A tyrosine on one helix of the target, a DUF7344 domain-containing protein, sits where the framework, CDR2 and CDR3 of a 121-residue nanobody meet. Around it lie leucines, arginines and further aromatic rings.

Target sequence: MYEGIQGSQQDGHRIDELYEVLAHRRRRFVLYELYERDSHVSVSELVDALFAWEHRAGDEQTTRESIRASLVRSHLPRMERAGIVNYDAEANTVSLAPGESQTKQIRDLAISHARR

Starting nanobody: QVQLVETGGGLVQPGGSLRLSCAASGFDFDEAAFGWARQVPGKGLEWVSYILFFGYTVYQDSVKGRFTISRDNAKSTVYLQMNSLKPEDTAVYYCATLGGPYYDEDGRPSWGQGTQVTVSS

Predicted structure:
């Protein structure tokens, strides 16, 4: 029943795109890496981190080349379309996007803690 | 054993407010992303809002400025504050989680049972 959410495509692209971003473990990993580093991260640094992570999990068939290809051709463009990262393809760097709703959410959390 | 339990639904007049709660257990709440979706009568299921572990939120255009998603990590609970409710907001509202980056869970939300919201005069 609940797997039919993809049928609501006439609403905003951003919310549907975020669902798709969160559905892939490499994209979730990238979000955590960007959050932890709190700065611009090169694509090469993300490739190295993903490679190490996947090899620790026993995925010995994964290569840096395949990871880079998946990031550049698929994952990073999708994450940028969803508005959650800034991907500079010329500089080959990635950062979390400071969206308007993200800024308001941080302020709202601070206000909520003050009231409670 | 992922569990999500929604509460706070009910009948309210147009312009009113409700706060939905989603109590979560059976996984690392702090690393998880959460969403609210709704099943509008006669229509399909649609996403309403998301919140990520670091506080990033996204809203469907029709609810922006009226709805606020939030999380309380100490209580392992996600909230949806719904203000200025309209009849078109009438739906069964579901809480969902996609988990964190270090779990080997692919792609599919874990869902709660849903709570009915009815906006009617």

That tyrosine is target Y19. Numbering runs sequentially along each chain, without an antibody scheme. Every structure and outcome here is a model's prediction, untested by experiment. Each round changes the best design so far, and all changes are in the binder.

## Round 1: CDR2 and CDR3

Binder F54 rests against target Y35 and L96, while D106 grazes target R25. What does F54M+D106W do?

Result: Predicted affinity falls, and the pair is dropped. The variant cannot be placed reliably on the target. Trading a flat ring for flexible methionine may loosen the packing, though the bulky tryptophan could also be responsible.

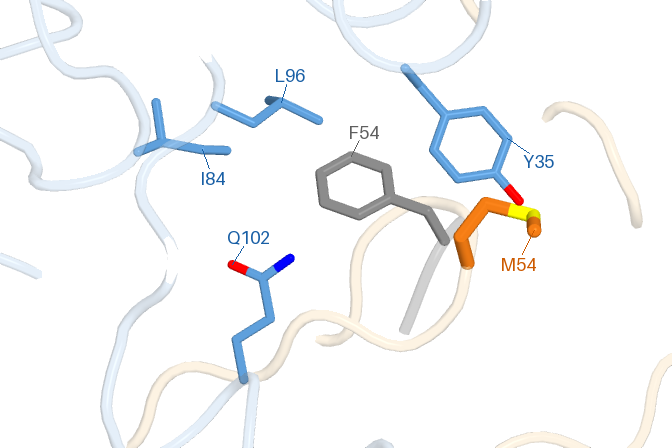
F54M laid onto the earlier pose, with the old side chain gray, the new one orange and target Y35, I84 and L96 blue. The close-ups each come from a single predicted structure, whose polar contacts are dashed; the text counts only contacts that most of the models share.

## Round 2: Positions 56 and 109

Binder Y56 hydrogen-bonds to the backbone of target G83 and touches target I84 and Q102. Binder P109 lies on target Y19. How does Y56R+P109F fare?

Result: It scores below the starting design and is set aside. No dependable pose emerges. A charge beside the nonpolar target I84 may be costly, as may losing proline's hold on the shape of CDR3.

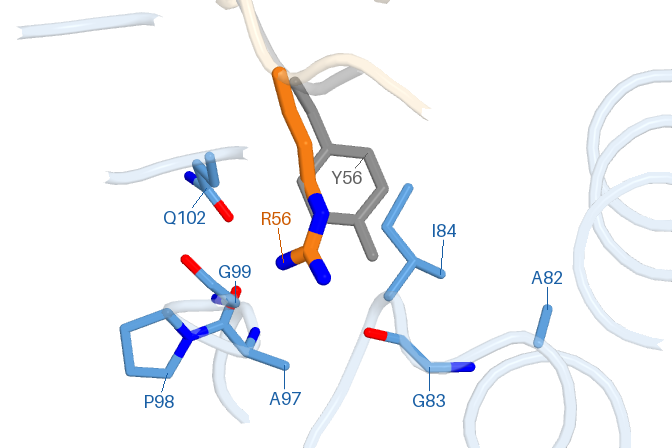
Y56R overlaid on the earlier pose, near target G83, I84 and Q102.

## Round 3: Within CDR2

Binder F53 meets target Y32 and Y35, and G55 has no lasting contact. What follows from F53Y+G55R?

Result: The pair is predicted to be harmful and is not kept. Its placement is uncertain, so contacts cannot show whether the added hydroxyl or the arginine is at fault.

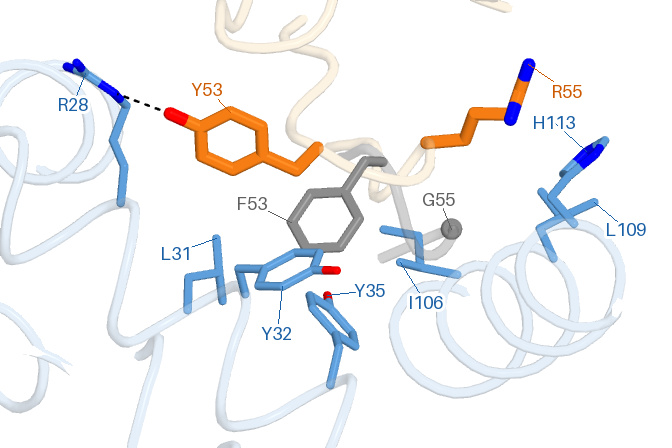
F53Y+G55R with target L31, Y32 and Y35.

## Round 4: Two shorter side chains

What happens with E31D+Y102S, given that binder E31 brushes target Y32 and binder Y102 lies against target F29 and W53?

Result: Predicted affinity is about level, so the starting design stays. D31 makes a backbone hydrogen bond to target Y32, while S102 hardly reaches target W53. New contacts elsewhere, including binder P101 against target F29, may offset the missing ring.

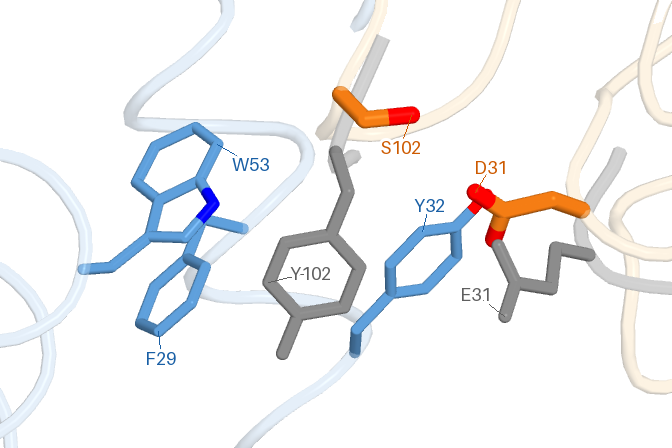
E31D+Y102S beside target F29, Y32 and W53.

## Round 5: Glycine out, glycine in

Binder G55 has no regular partner, and E105 only skims target R28. Does G55L+E105G matter?

Result: The pair is predicted to be harmless, but is not adopted. L55 just reaches target S101, and G105 makes no stable contact. Both positions seem peripheral, and 55 apparently need not be glycine.

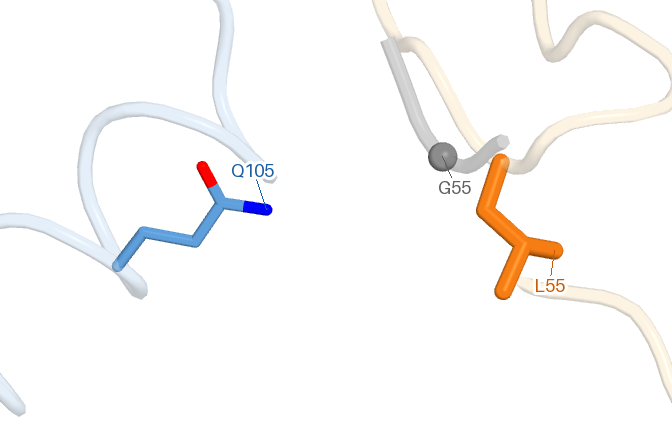
G55L shown with target Q105.

## Round 6: Positions 51 and 101

Binder I51 makes no consistent contact, whereas P101 sits against target R28 and Y32. What comes of I51F+P101G?

Result: This is a poorer predicted binder, with no trustworthy pose, and is discarded. Glycine may remove packing and slacken CDR3, or the larger residue at 51 may disturb the nanobody's own fold.

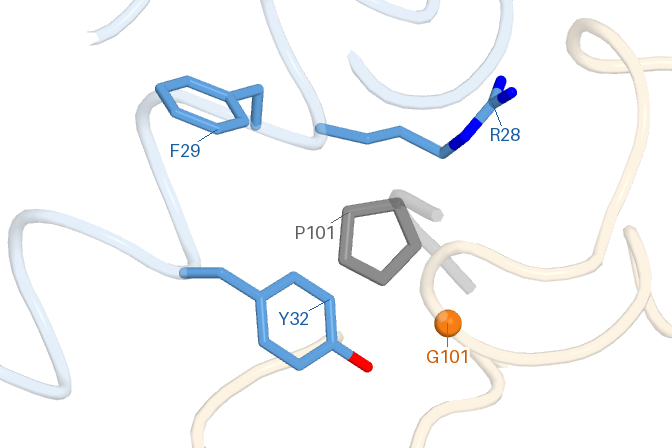
P101G placed on the earlier pose, with target R28, F29 and Y32.

## Round 7: Two added rings

Binder A33 lightly touches target L22, and P101 still meets target R28 and Y32. How does A33F+P101Y compare?

Result: Predicted affinity rises, and both changes carry forward. F33 presses on target L22 and R28. Y101 keeps proline's partners and adds target F29 and W53. The rings probably fill space that the smaller residues leave empty, outweighing some lost framework contact with target I5. Neither can be credited alone.

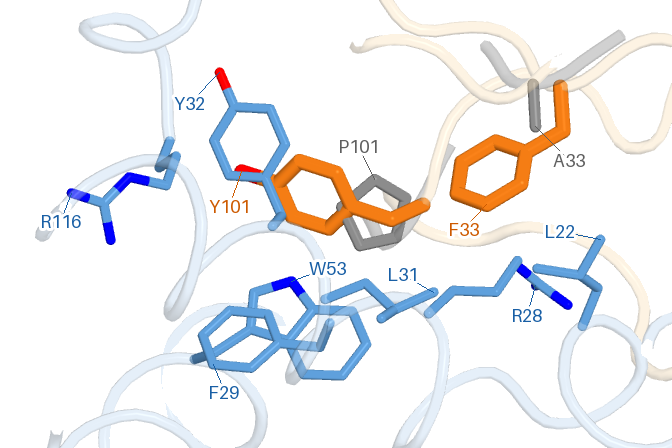
A33F+P101Y among target L22, R28, F29, Y32 and W53.

## Round 8: Positions 50 and 55

Binder Y50 covers target I15, L18, Y19 and L22, while G55 remains without a partner. What is the effect of Y50E+G55S?

Result: It scores far below the best design so far and is rejected. There is no reliable pose to inspect. A likely cause is the cost of stripping water from a carboxylate to set it on a hydrophobic patch, although the serine may contribute.

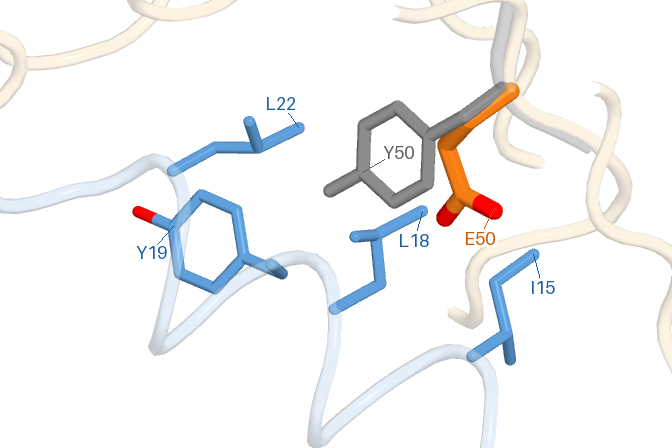
Y50E superimposed on the earlier pose, facing target I15, L18, Y19 and L22.

## Round 9: Within CDR3

With binder E105 at the fringe of target R28 and binder P109 against target Y19, what does E105L+P109A bring?

Result: The pair is predicted to be harmful and is left behind. L105 stays marginal, A109 loses target Y19, and binder Y101 and Y102 give up some packing. Since position 105 tolerates glycine in round 5, losing the proline is the likelier cause.

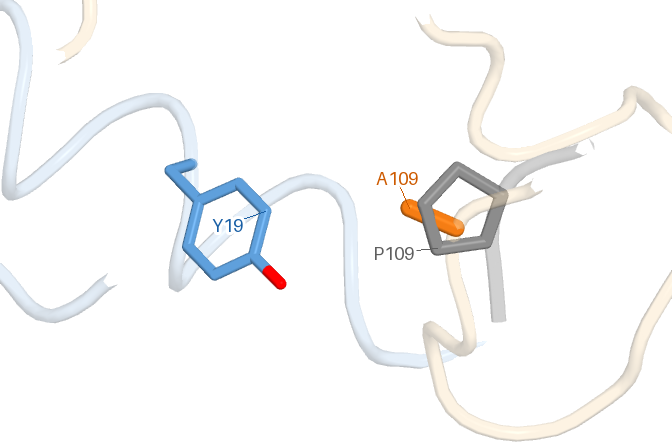
P109A next to target Y19.

## Round 10: Positions 30 and 50

Binder D30 has no steady partner, and Y50 lies across target I15, L18, Y19 and L22. Where does D30R+Y50F lead?

Result: It gives a better predicted binder, now the best design so far. F50 retains target I15, L18 and Y19, and binder W47 regains target I5. Shedding a hydroxyl may suit this greasy patch. R30 makes no lasting contact, but an effect of the charge reversal cannot be excluded.

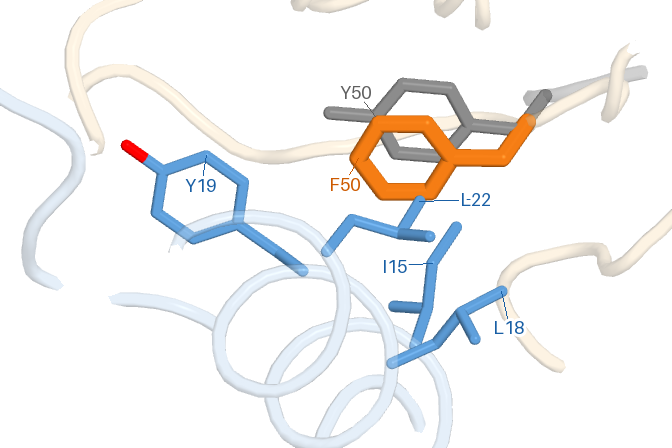
Y50F against target I15, L18, Y19 and L22.

## Round 11: Positions 32 and 98

Binder A32 holds no regular contact, while L98 touches target Y19 and L22. What happens with A32G+L98Y?

Result: The pair is predicted to be helpful and is kept. Y98 lies against target L22, A23 and R28, and binder F50 picks up target L22, although binder G100 loses its backbone hydrogen bond to target R28. The broader ring may fit this surface more fully, and glycine may let CDR1 adjust.

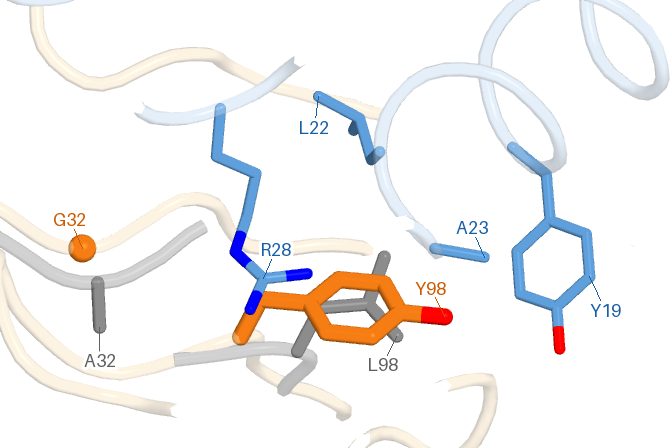
A32G+L98Y with target Y19, L22, A23 and R28.

## Round 12: Positions 50 and 99

Binder F50 spans target I15, L18, Y19 and L22, and G99 grazes target Y32. How does F50A+G99R turn out?

Result: It scores about level with the best design so far, which stays. A50 keeps only target Y19, and R99 finds no stable partner. New backbone hydrogen bonds, from binder S49 to target Y19 and binder G100 to target R28, may compensate. A ring at 50 thus seems dispensable in this setting.

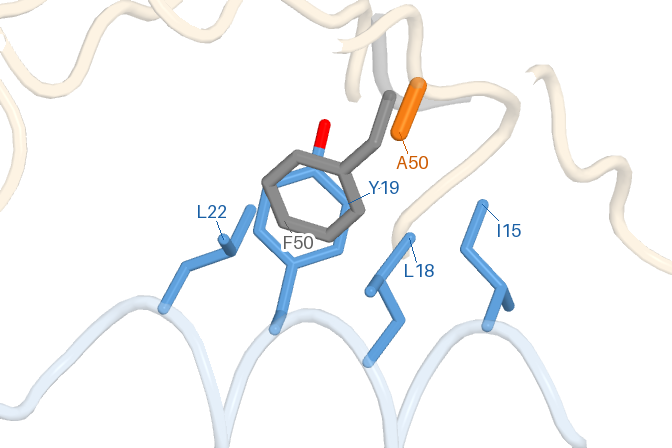
F50A facing target I15, L18, Y19 and L22.

## Round 13: Two removed rings

Binder F54 nestles among target Y35, I84, L96, P98 and I106. Binder Y98 meets target L22, A23 and R28. What does F54T+Y98L do?

Result: Predicted affinity falls steeply, and neither change is kept. The binder shifts, with T54 holding only target Y35 and I106, and L98 only target L22. Thinner packing in both patches probably explains the size of the drop.

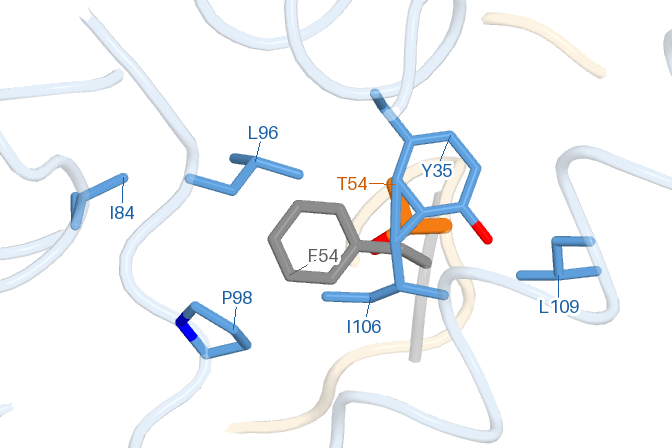
F54T among target Y35, I84, L96, P98 and I106.

## Round 14: Positions 54 and 106

Binder F54 occupies that same patch around target Y35 and L96, while D106 brushes target A23 and R25. What about F54I+D106Q?

Result: The variant is a poorer predicted binder and is dropped. It sits differently, with I54 touching target Q105 instead and Q106 unengaged. Isoleucine is hydrophobic too, which suggests that the patch prefers the size and flatness of a ring.

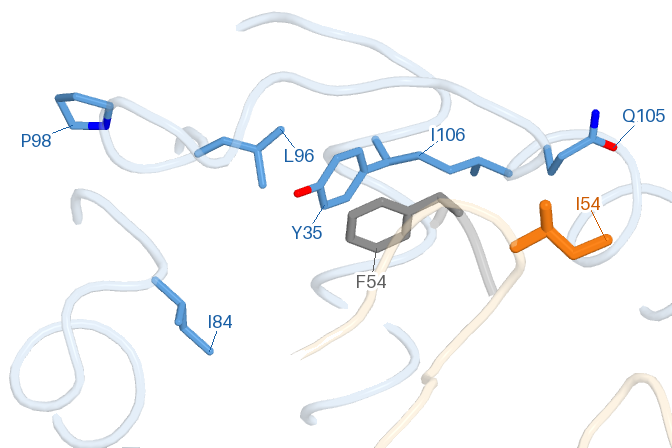
F54I with target Y35, L96, Q105 and I106.

## Round 15: Positions 52 and 101

Binder L52 contacts target L22 and I84. Binder Y101 contacts target F29, Y32, W53 and R116. Does L52V+Y101F make a difference?

Result: Predicted affinity hardly moves, and the pair is not taken up. V52 only skims leucine's partners, while F101 holds target F29, Y32 and W53. The ring at 101 seems to matter more than its hydroxyl.

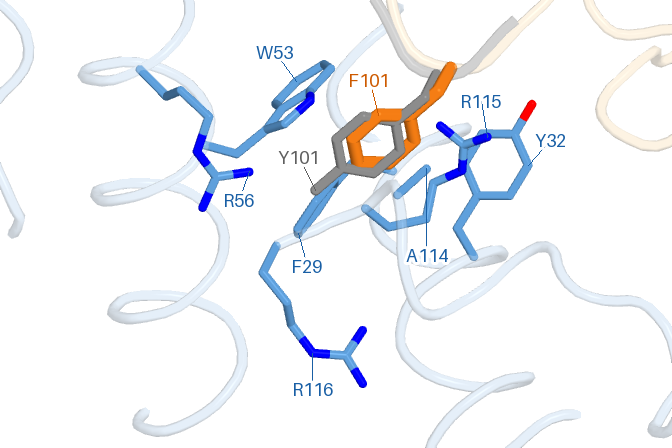
Y101F beside target F29, Y32, W53 and R116.

## Round 16: Positions 56 and 106

Binder Y56 now rests on target I84 and P98, and D106 lightly meets target A23 and R25. What follows from Y56F+D106L?

Result: The changes are predicted to be harmless, with no clear gain, and are not retained. F56 touches target I84 and E100, L106 has no steady contact, and binder D104 forms a salt bridge with target R25. This tolerance at 106 points toward F54 as the sensitive position in rounds 1 and 14.

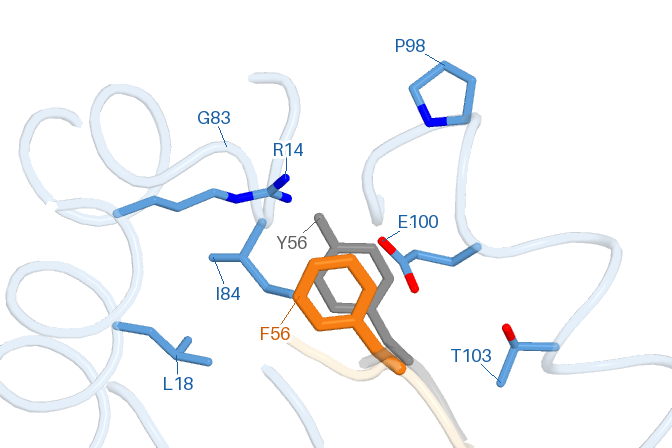
Y56F near target I84, P98 and E100.

## Round 17: Positions 53 and 100

Binder F53 lies against target L31, Y32 and Y35, while G100 just reaches target Y32. How does F53Y+G100N fare?

Result: It scores far below the best design so far and is discarded. The binder moves, Y53 keeps only a faint touch on target Y32, and N100 has no stable partner. Both variants carrying F53Y lose ground, hinting that the hydroxyl fits poorly, but neither isolates it.

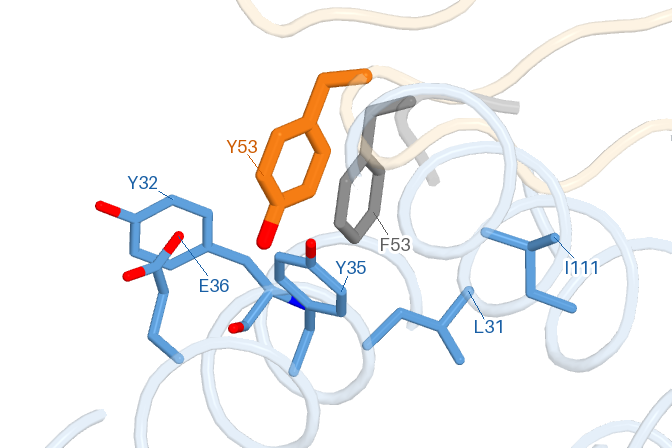
F53Y alongside target L31, Y32, Y35 and I111.

## Round 18: Positions 104 and 107

Binder D104 grazes target R25 and R28, and G107 shares a backbone-to-backbone hydrogen bond with target A23. What comes of D104W+G107Y?

Result: Predicted affinity rises, and both changes are kept. W104 lies against target R25, W53, E54 and A57, and its backbone hydrogen-bonds to that arginine. Y107 preserves the bond to target A23, packs against it, and adds hydrogen bonds to target E20 and R27. Together they probably help by widening the interface.

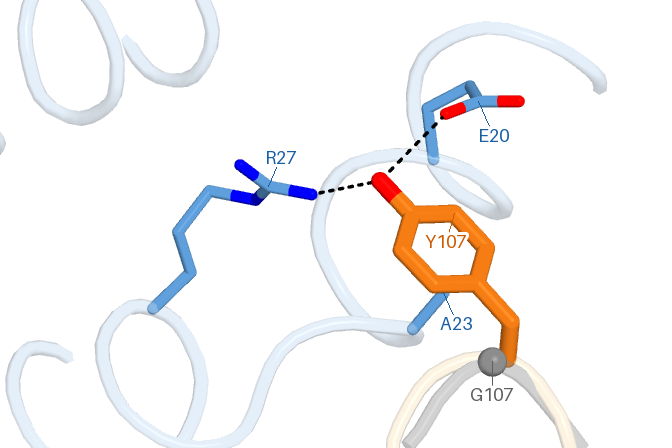
G107Y with target E20, A23 and R27.

## What this target wants

The overall best is the round 18 design, a far better predicted binder than the start, with a confidently modelled interface. It carries D30R+A32G+F33's replacement of alanine (A33F), together with Y50F+L98Y+P101Y+D104W+G107Y.

Final nanobody: QVQLVETGGGLVQPGGSLRLSCAASGFDFREGFFGWARQVPGKGLEWVSFILFFGYTVYQDSVKGRFTISRDNAKSTVYLQMNSLKPEDTAVYYCATYGGYYYWEDYRPSWGQGTQVTVSS

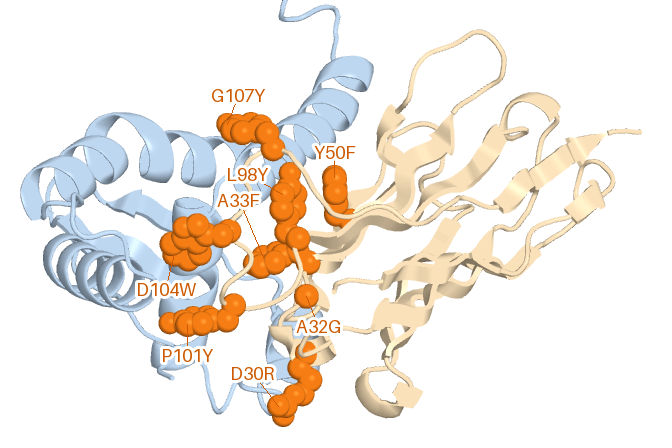
The whole final complex, with the target pale blue, the binder pale orange and side chains that differ from the start as orange spheres.

The predictions favor aromatic side chains spread across the target's helices, though every change comes paired, so individual roles are inferred. Binder F33 and Y98 cover target L22 and R28, and a ring at 101, tyrosine or phenylalanine, meets target F29, Y32 and W53. Binder W104 and Y107 combine packing with hydrogen bonds to the charged stretch around target E20, R25 and R27.

In CDR2, the predictions favor phenylalanine at 53, against target L31, Y32 and Y35, and at 54, against target Y35, L96 and I106. Either tyrosine or phenylalanine serves at 56 beside target I84, and a nonpolar residue suits 50, facing target Y19. They disfavor an acid at 50, arginine at 56, a hydroxyl at 53, losing the ring at 54 and replacing binder P109.